Mutational analysis of a minibinder against a Prevotellaceae nicotinamidase

Target, a nicotinamidase from Prevotellaceae or one domain of it: MEKKKMLLVLNPQVDFITGALPIPGASQAMDSLADYVRTHGSDYVVRLVACKWHPYNHSAFIHKGGKLPAHCVQHSVGAAVWQALLDSLNETKGGFTMLYSGQQVNLDECSVMQNPTSADIVLRLIVALEIEQIDICGLPGDTCVIASASDLAQAVGALSVRVLESCTASFDDGTALKSFLSRSCAD

Starting minibinder, 68 residues: MLSKKDKELYKKAVKESGGNPEKFEEDIEEVEGKPIQEKMPALIALKIIMDLAKIKEYKELFKKIVES

Computed backbone of the complex, before any changes:
């Protein structure tokens, strides 16, 4: 019997690819993910896309005294899922569901599991659907992917969590994610 | 309070989605009597499961959970 798997895609959003905070290699990584979903998306019981969903007046933004350009603003073009990936997910039987993080003005919630509503949904689905493996991918590989993978590993055990490294892109040269994987997800 | 028919509907949805209906029943009982904000994650998870099972007739069940 095949393992019951969940696909969790993190922040595959225009602002991290071609928009306000572009990550080197992100368009290639998200196009690779779209191809992966076309060929392997049906191997997953459920597909979740977790997106940053910031209010316009988020405290991290420069116009509010923060350090980052406005990005992933609720309902904006920059918050939209990368088109090639969106197409592949919609072409997959069973489709996908969006989860959200960072909706409060003072919270980034870099890990999807730091958002109480999204975390609760993920955990309920894992239990109800008897999920045995969570495959994590998306952006940024050096921050939010690590944070979410770490939080999930604590919740369900490190052997149940896997990062699809070729479907990630990082602001650094990939060093942080490689270090994380050699320490945490190998065991 | 959910009827036997209501419980059978969500158990069918969980089973058709490849899950274990007994594990999910505990999730629904956990939120009984809670404010809507605390019920929302359970309702959203149930909606995802209903969509995976292609079950469309769940409005009365959801209403009962909201009102429980």
């Amino acid at each position: 019997m095949e393992k019951k798997k969940m696909l969790l895609v993190l922040n595959p959003q225009v602002d991290f690819i071609t928009g306000a905070l572009p990550i080197p290699g992100a368009s290639q990584a998200m196009d690779s993910l779209a191809d992966y979903v076309r060929t392997h998306g049906s191997d997953y019981v459920v597909r979740l896309v977790a997106c940053k969903w910031h209010p316009y007046n988020h405290s991290a933004f420069i116009h509010k005294g923060g350090k980052l350009p406005a990005h992933c603003v609720q309902h904006s073009v920059g918050a939209a899922v990368w088109q090639a990936l969106l197409d592949s997910l919609n072409e997959t039987k069973g489709g996908f569901t969006m989860l959200y993080s960072g909706q409060q003005v003072n919270l980034d919630e870099c890990s999807v599991m730091q958002n109480p509503t999204s975390a609760d949904i993920v955990l309920r689905l894992i239990v109800a659907l008897e999920i045995e493996q969570i495959d994590i991918c998306g952006l940024p590989g050096d921050t939010c992917v690590i944070a979410s993978a770490s939080d999930l590993a604590q919740a369900v055990g490190a052997l149940s969590v896997r990062v699809l490294e070729s479907c990630t892109a990082s602001f650094d040269d990939g060093t942080a994610l490689k270090s994380f994987l050699s320490r945490s997800c190998a065991d | 309070m959910l009827s036997k028919k209501d419980k059978e509907l969500y158990k069918k949805a969980v089973k058709e989605s490849g899950g274990n209906p007994e594990k999910f029943e505990e999730d629904i009982e956990e939120v009984e009597g809670k404010p809507i904000q605390e019920k929302m994650p359970a309702l959203i998870a149930l909606k995802i499961i209903m969509d995976l099972a292609k079950i469309k007739e769940y409005k009365e069940l959801f209403k009962k959970i909201v009102e429980s």

The site comprised a helical stretch of the target (T117, D120, I121, R124, L125, V127, A128, L129), neighboring strands (V46, R47, T97) and loops (K4, V45, K93, G94, E130). Binder helix 3 covered its largely nonpolar center, while helix 2 and the preceding loop met a rim bearing the target's charged K4, R124 and E130. Nothing here was measured; all structures and outcomes were predicted. Each trial mutated the best design so far, termed the template.

Trial 1. F24L, P41Y and I48L were combined. In helix 2, F24 had rested on target A128; in helix 3, P41 had met target T117 and D120, and I48 target T97 and L125. Relative to the template, the set was predicted to strongly disfavor complex formation. No reliable binding geometry emerged, and the loss could not be assigned to any one mutation.

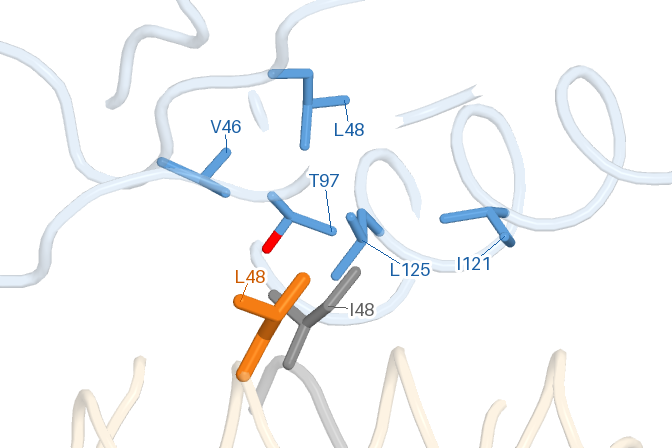
Binder mutation I48L with target V46, L48, T97, I121 and L125, the old side chain in gray, the new in orange and target residues in blue. Each close-up shows one of several predicted models, with close polar atoms joined by dashes; the text goes by what most predictions agree on, which may be fewer bonds.

Trial 2. L52H replaced a helix 3 leucine that lay against target V46. The variant's predicted binding was judged far worse than the template's. H52 contacted target V45 and hydrogen-bonded to its backbone, which apparently did not repay the loss of nonpolar contact with V46.

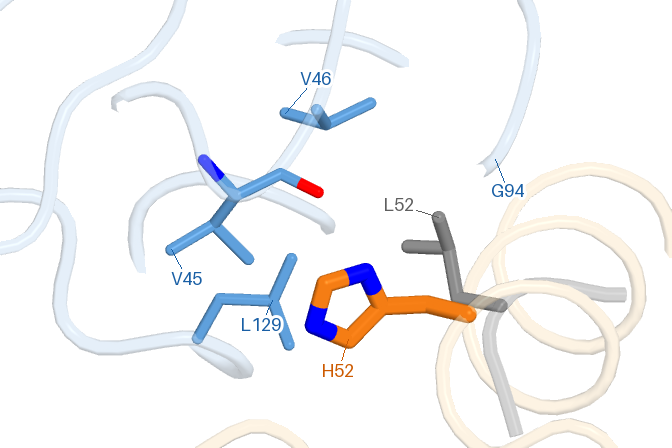
Binder mutation L52H with target V45, V46, G94 and L129.

Trial 3. N20Y altered a loop residue that shared a backbone hydrogen bond with target A128 and both touched and hydrogen-bonded to target E130. Following this mutation, the binder was expected to bind less tightly. Y20 kept the backbone bond and the packing but lost the hydrogen bond to E130, suggesting that the small amide suited this rim better.

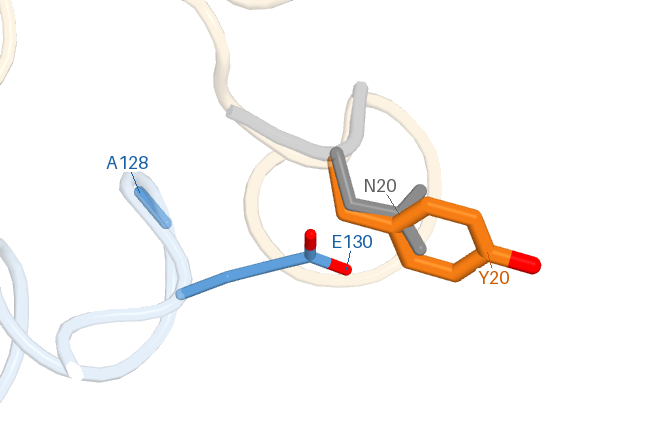
Binder mutation N20Y with target A128 and E130.

Trial 4. G19V added a side chain at a loop position that only grazed target A128, L129 and E130. With it, the binder was modelled as a much looser partner. It could not be placed on the target with confidence. Glycine permits backbone angles that valine resists, so the loop may have been distorted.

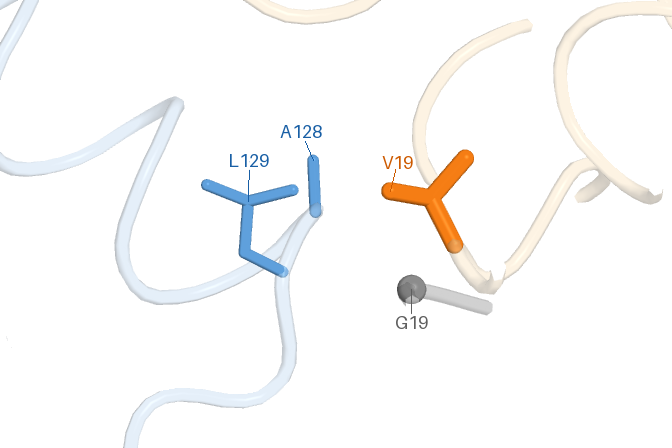
Binder mutation G19V with target A128 and L129.

Trial 5. I28L changed a helix 2 residue with no lasting target contact. Introducing it raised the predicted affinity, and the variant became the template. L28 likewise made no consistent contact, and binder D27 lost its salt bridge to target R124. The contacts did not explain the gain, though leucine's greater preference for helices may have contributed.

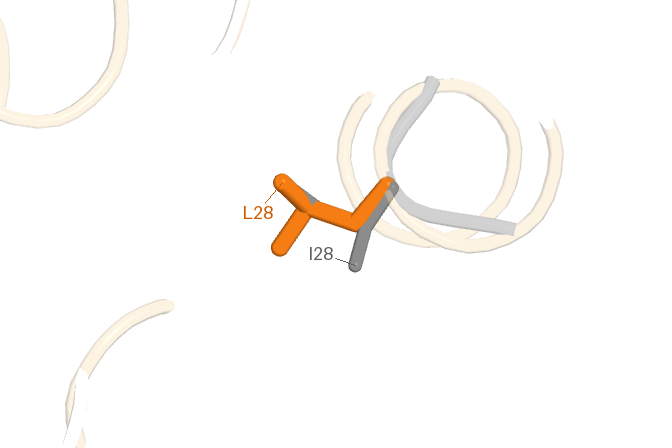
Binder mutation I28L, with no target residue near enough to draw.

Trial 6. I49Q replaced a helix 3 residue seated on target L125 and L129. Relative to the template, it was predicted to disfavor complex formation heavily. No dependable pose was found, probably because a polar amide was a poor match for two leucines.

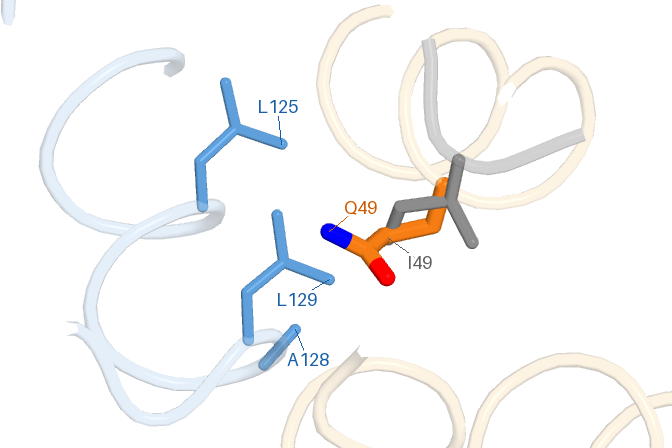
Binder mutation I49Q, overlaid on the earlier design's pose, with target L125, A128 and L129.

Trial 7. P41M replaced the helix 3 proline that touched target T117 and D120. Against the template, its computed binding was far worse. M41 kept both contacts and reached target I121, and binder L52 gained contact with target V45, but the template's backbone hydrogen bond between binder D27 and target R124 disappeared. The longer side chain may have shifted the binder on the site.

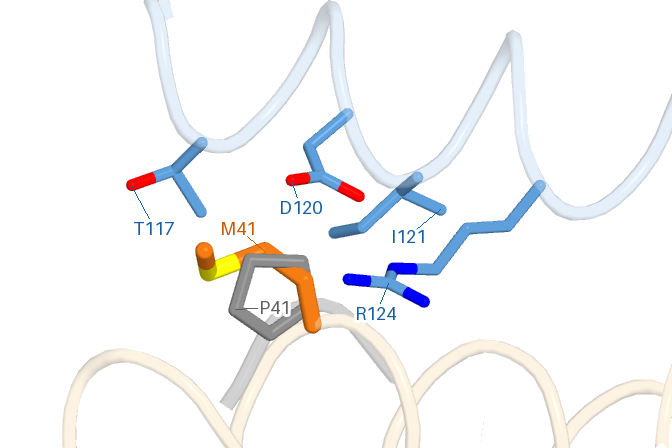
Binder mutation P41M with target T117, D120, I121 and R124.

Trial 8. A42Q, I44F and I48N were made together in helix 3, where A42 had met target R124, I44 target I121, and I48 target T97 and L125. Following these mutations, the binder was expected to bind far less tightly. Its placement became uncertain. Added bulk or buried polarity could have been responsible, but the effects were not separable.

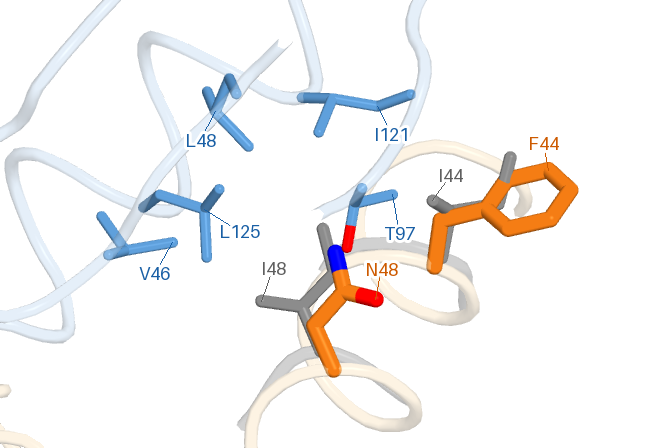
Binder mutations I44F and I48N, overlaid on the earlier design's pose, with target V46, L48, T97, I121 and L125.

Trial 9. V14Y enlarged a helix 1 residue in marginal contact with target A128. The resulting binder was predicted to be a much looser partner. Y14 settled against A128, while binder F24 lost its contact there and binder D27 lost its backbone hydrogen bond to target R124. The tyrosine probably displaced the phenylalanine.

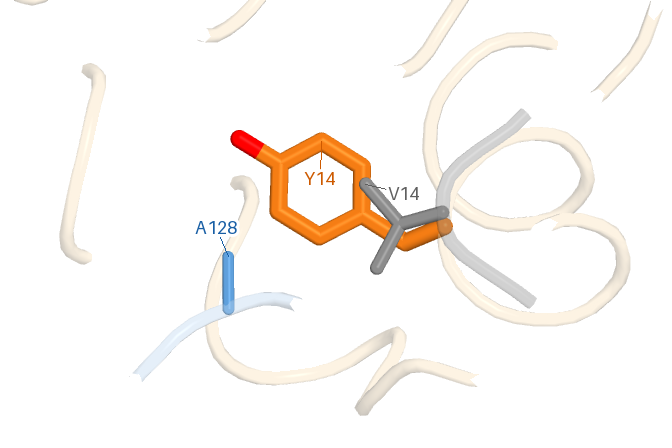
Binder mutation V14Y with target A128.

Trial 10. N20Y was repeated on the I28L template, in which N20 still hydrogen-bonded to target A128 and E130. Introducing it lowered the predicted affinity sharply. Y20 again kept the A128 backbone bond and lay against E130 without bonding to it, consistent with the explanation in trial 3.

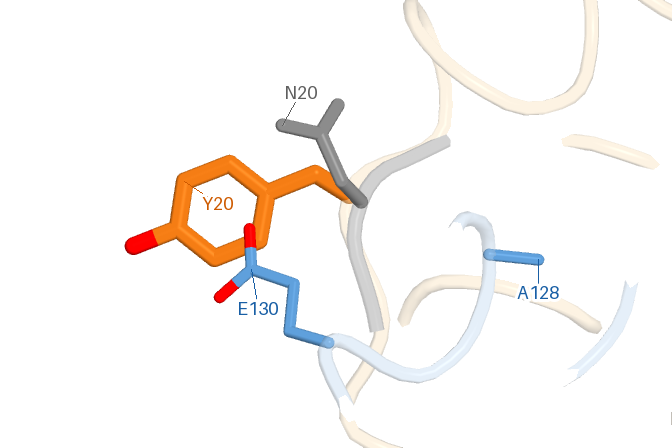
Binder mutation N20Y beside target A128 and E130.

Trial 11. P41K put a positive charge in place of the proline adjoining target T117 and D120. In the predictions, it greatly disfavored complex formation relative to the template. No trustworthy pose resulted, despite the nearby acidic D120. As with methionine, a long, flexible side chain seemed unable to stand in for the compact ring.

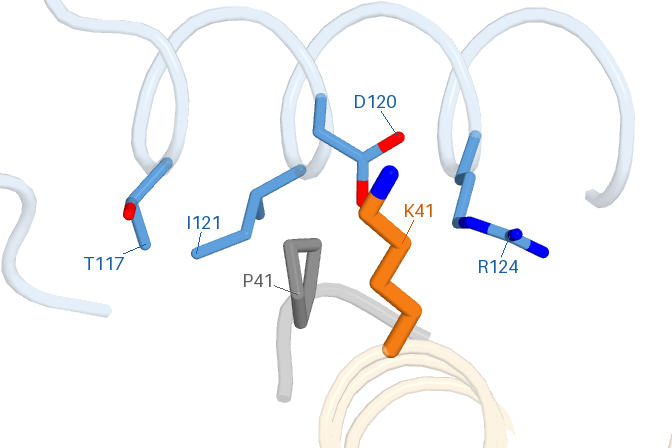
Binder mutation P41K with target T117, D120, I121 and R124.

Trial 12. S17R, N20D and F24L were combined. S17, in helix 1, had brushed target V45 and L129, N20 had bonded to target A128 and E130, and F24 had covered A128. Modelled binding was judged far worse than the template's. R17 hydrogen-bonded to the V45 backbone, and D20 and L24 retained their A128 contacts. Binder K23 and D27 gained salt bridges to target E130 and R124, respectively, although D27 lost its backbone bond. Repulsion between binder D20 and target E130 was a plausible cause but was not tested alone.

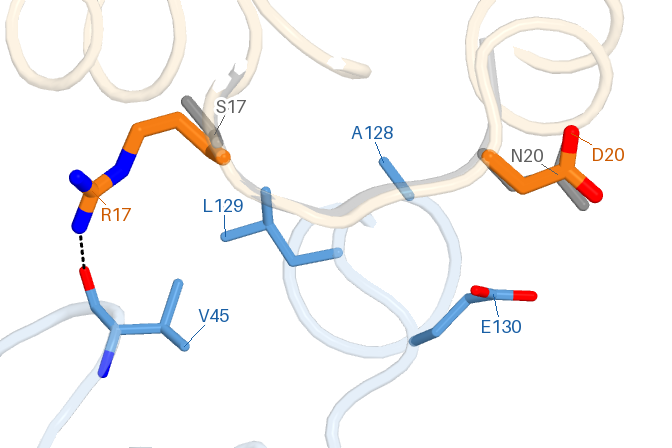
Binder mutations N20D and S17R with target V45, A128, L129 and E130.

Trial 13. I48H replaced the helix 3 isoleucine lying on target T97 and L125. Following this mutation, the binder was expected to hold the target far less tightly. No well-defined complex was obtained. The flat, polar ring probably fitted poorly where an aliphatic side chain had bridged the target's strand and helix.

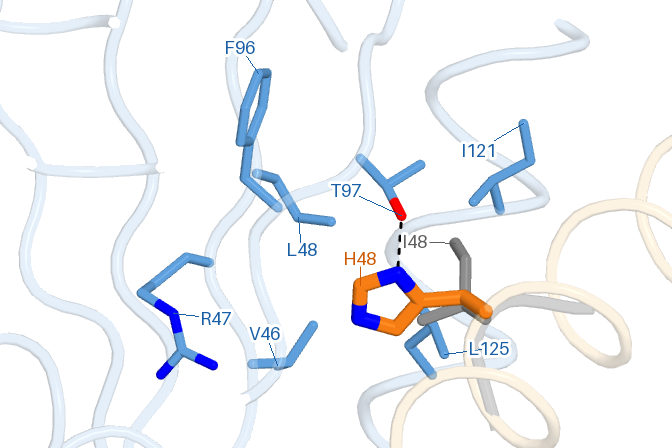
Binder mutation I48H with target V46, R47, L48, F96, T97, I121 and L125.

Trial 14. V31T changed a helix 2 residue at the fringe of target R124. With it, the binder was modelled as a tighter partner, and the mutation joined I28L in the template. T31 also only skimmed R124, so no new contact explained the gain. A hydroxyl may have suited the charged surroundings better than a methyl group.

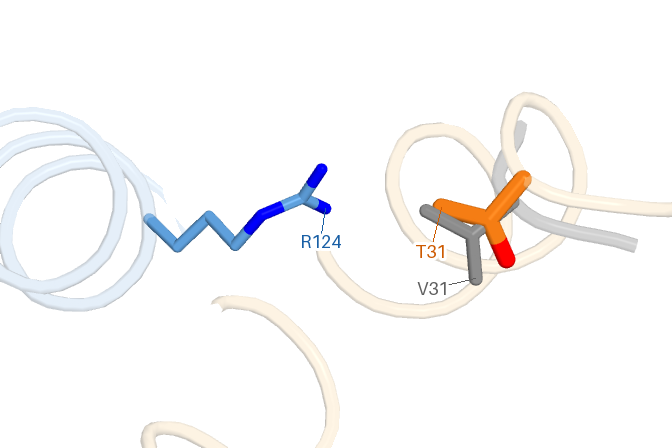
Binder mutation V31T with target R124.

Trial 15. K23R, I49L and L52F were combined. K23, in helix 2, had touched target V127, while I49 and L52 had met target L125 and V46, respectively. Introducing the set lowered the computed affinity steeply. The binder had no convincing placement. Side-chain shape may have mattered even with charge and nonpolar character conserved, though no single mutation could be blamed.

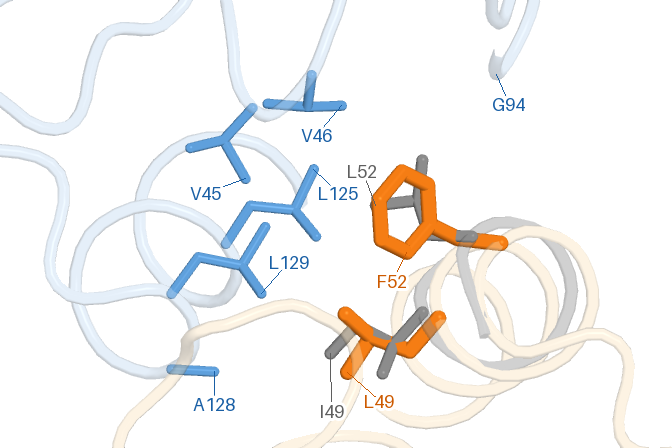
Binder mutations L52F and I49L, overlaid on the earlier design's pose, with target V45, V46, G94, L125, A128 and L129.

Trial 16. S17Q, D27A and Y58P were made together. S17 had lightly touched target V45 and L129, D27 had formed a backbone hydrogen bond with target R124, and loop residue Y58 had no persistent contact. Relative to the template, the set was predicted to favor complex formation, and all three were carried forward. Q17 rested on L129, A27 kept the backbone bond, P58 still lacked stable contact, and binder L52 additionally reached target G94. The added packing may have helped, but individual contributions were unresolved.

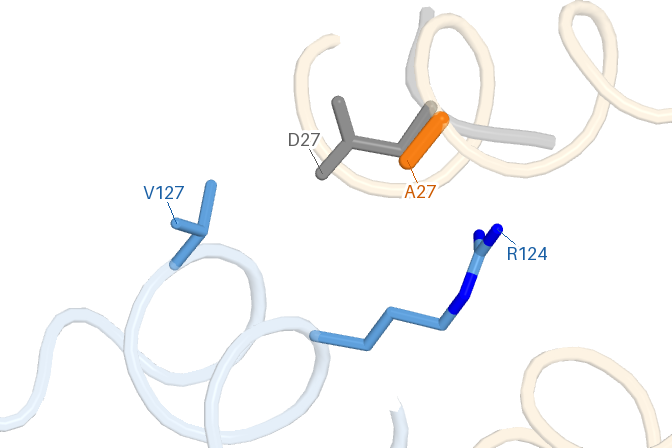
Binder mutation D27A with target R124 and V127.

Trial 17. P41I, A45T and I48N altered helix 3, where P41 had contacted target T117 and D120, A45 target R124 and L125, and I48 target T97 and L125. The variant's predicted binding was judged far worse. Its pose could not be established. Crowding at binder positions 41 and 45 and polarity at 48 were all possible causes.

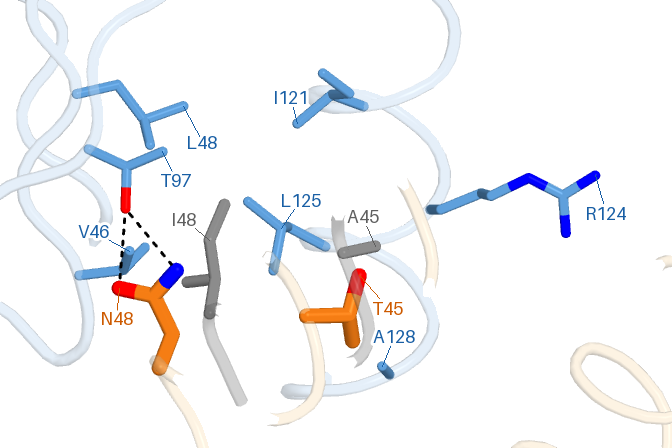
Binder mutations I48N and A45T with target V46, L48, T97, I121, R124, L125 and A128.

Trial 18. L52Q replaced the leucine that now lay against target V46 and G94. Following this mutation, the binder was expected to bind much less tightly. Q52 still touched G94 and hydrogen-bonded to its backbone and to target R47, but lost V46. As with histidine, new polar bonds apparently did not make up for that nonpolar contact.

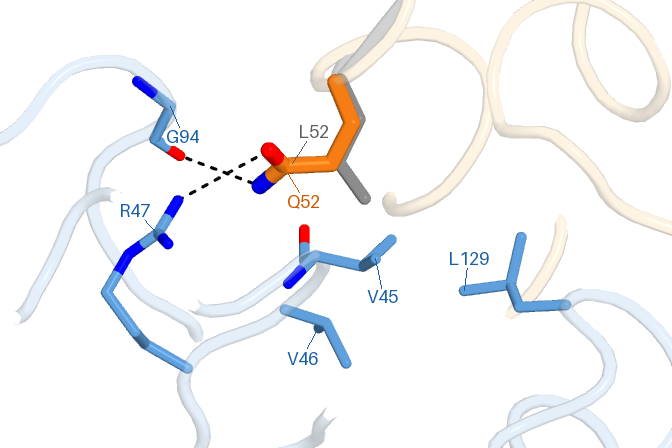
Binder mutation L52Q with target V45, V46, R47, G94 and L129.

The best design came from trial 16 and carried S17Q, D27A, I28L, V31T and Y58P. It was predicted to bind far better than the starting design, with a confidently modelled interface.

Final sequence: MLSKKDKELYKKAVKEQGGNPEKFEEALEETEGKPIQEKMPALIALKIIMDLAKIKEPKELFKKIVES

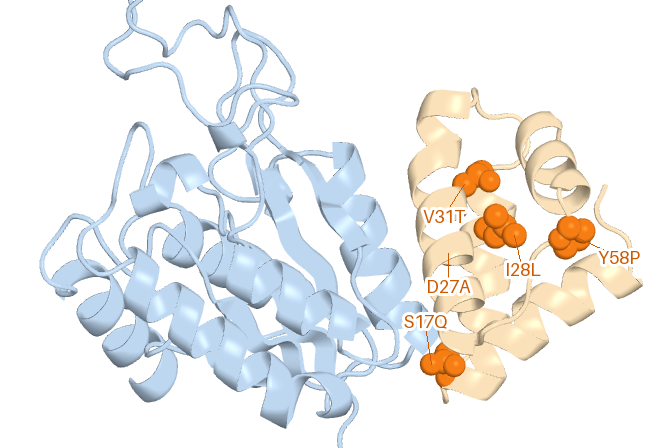
The whole final complex, with the target pale blue, the binder pale orange and side chains that differ from the start as orange spheres.

Overall, the predictions favored a nonpolar face on binder helix 3: compact P41 on target T117 and D120, small A42 and A45 beside target R124, isoleucines 44, 48 and 49 across target I121, T97, L125 and L129, and L52 on target V46 and G94. At the rim, they favored a binder loop retaining G18, G19 and N20, with backbone hydrogen bonds to target K4 and A128, supported by binder K23 on target V127 and binder F24 on A128.

Predicted gains lay at the binder's periphery: leucine at 28, threonine at 31, and Q17, A27 and P58 as a group. The predictions disfavored polar side chains at binder positions 48, 49 and 52, long ones at 41, valine at 19 and tyrosine at 14 or 20, even where these added contacts or hydrogen bonds.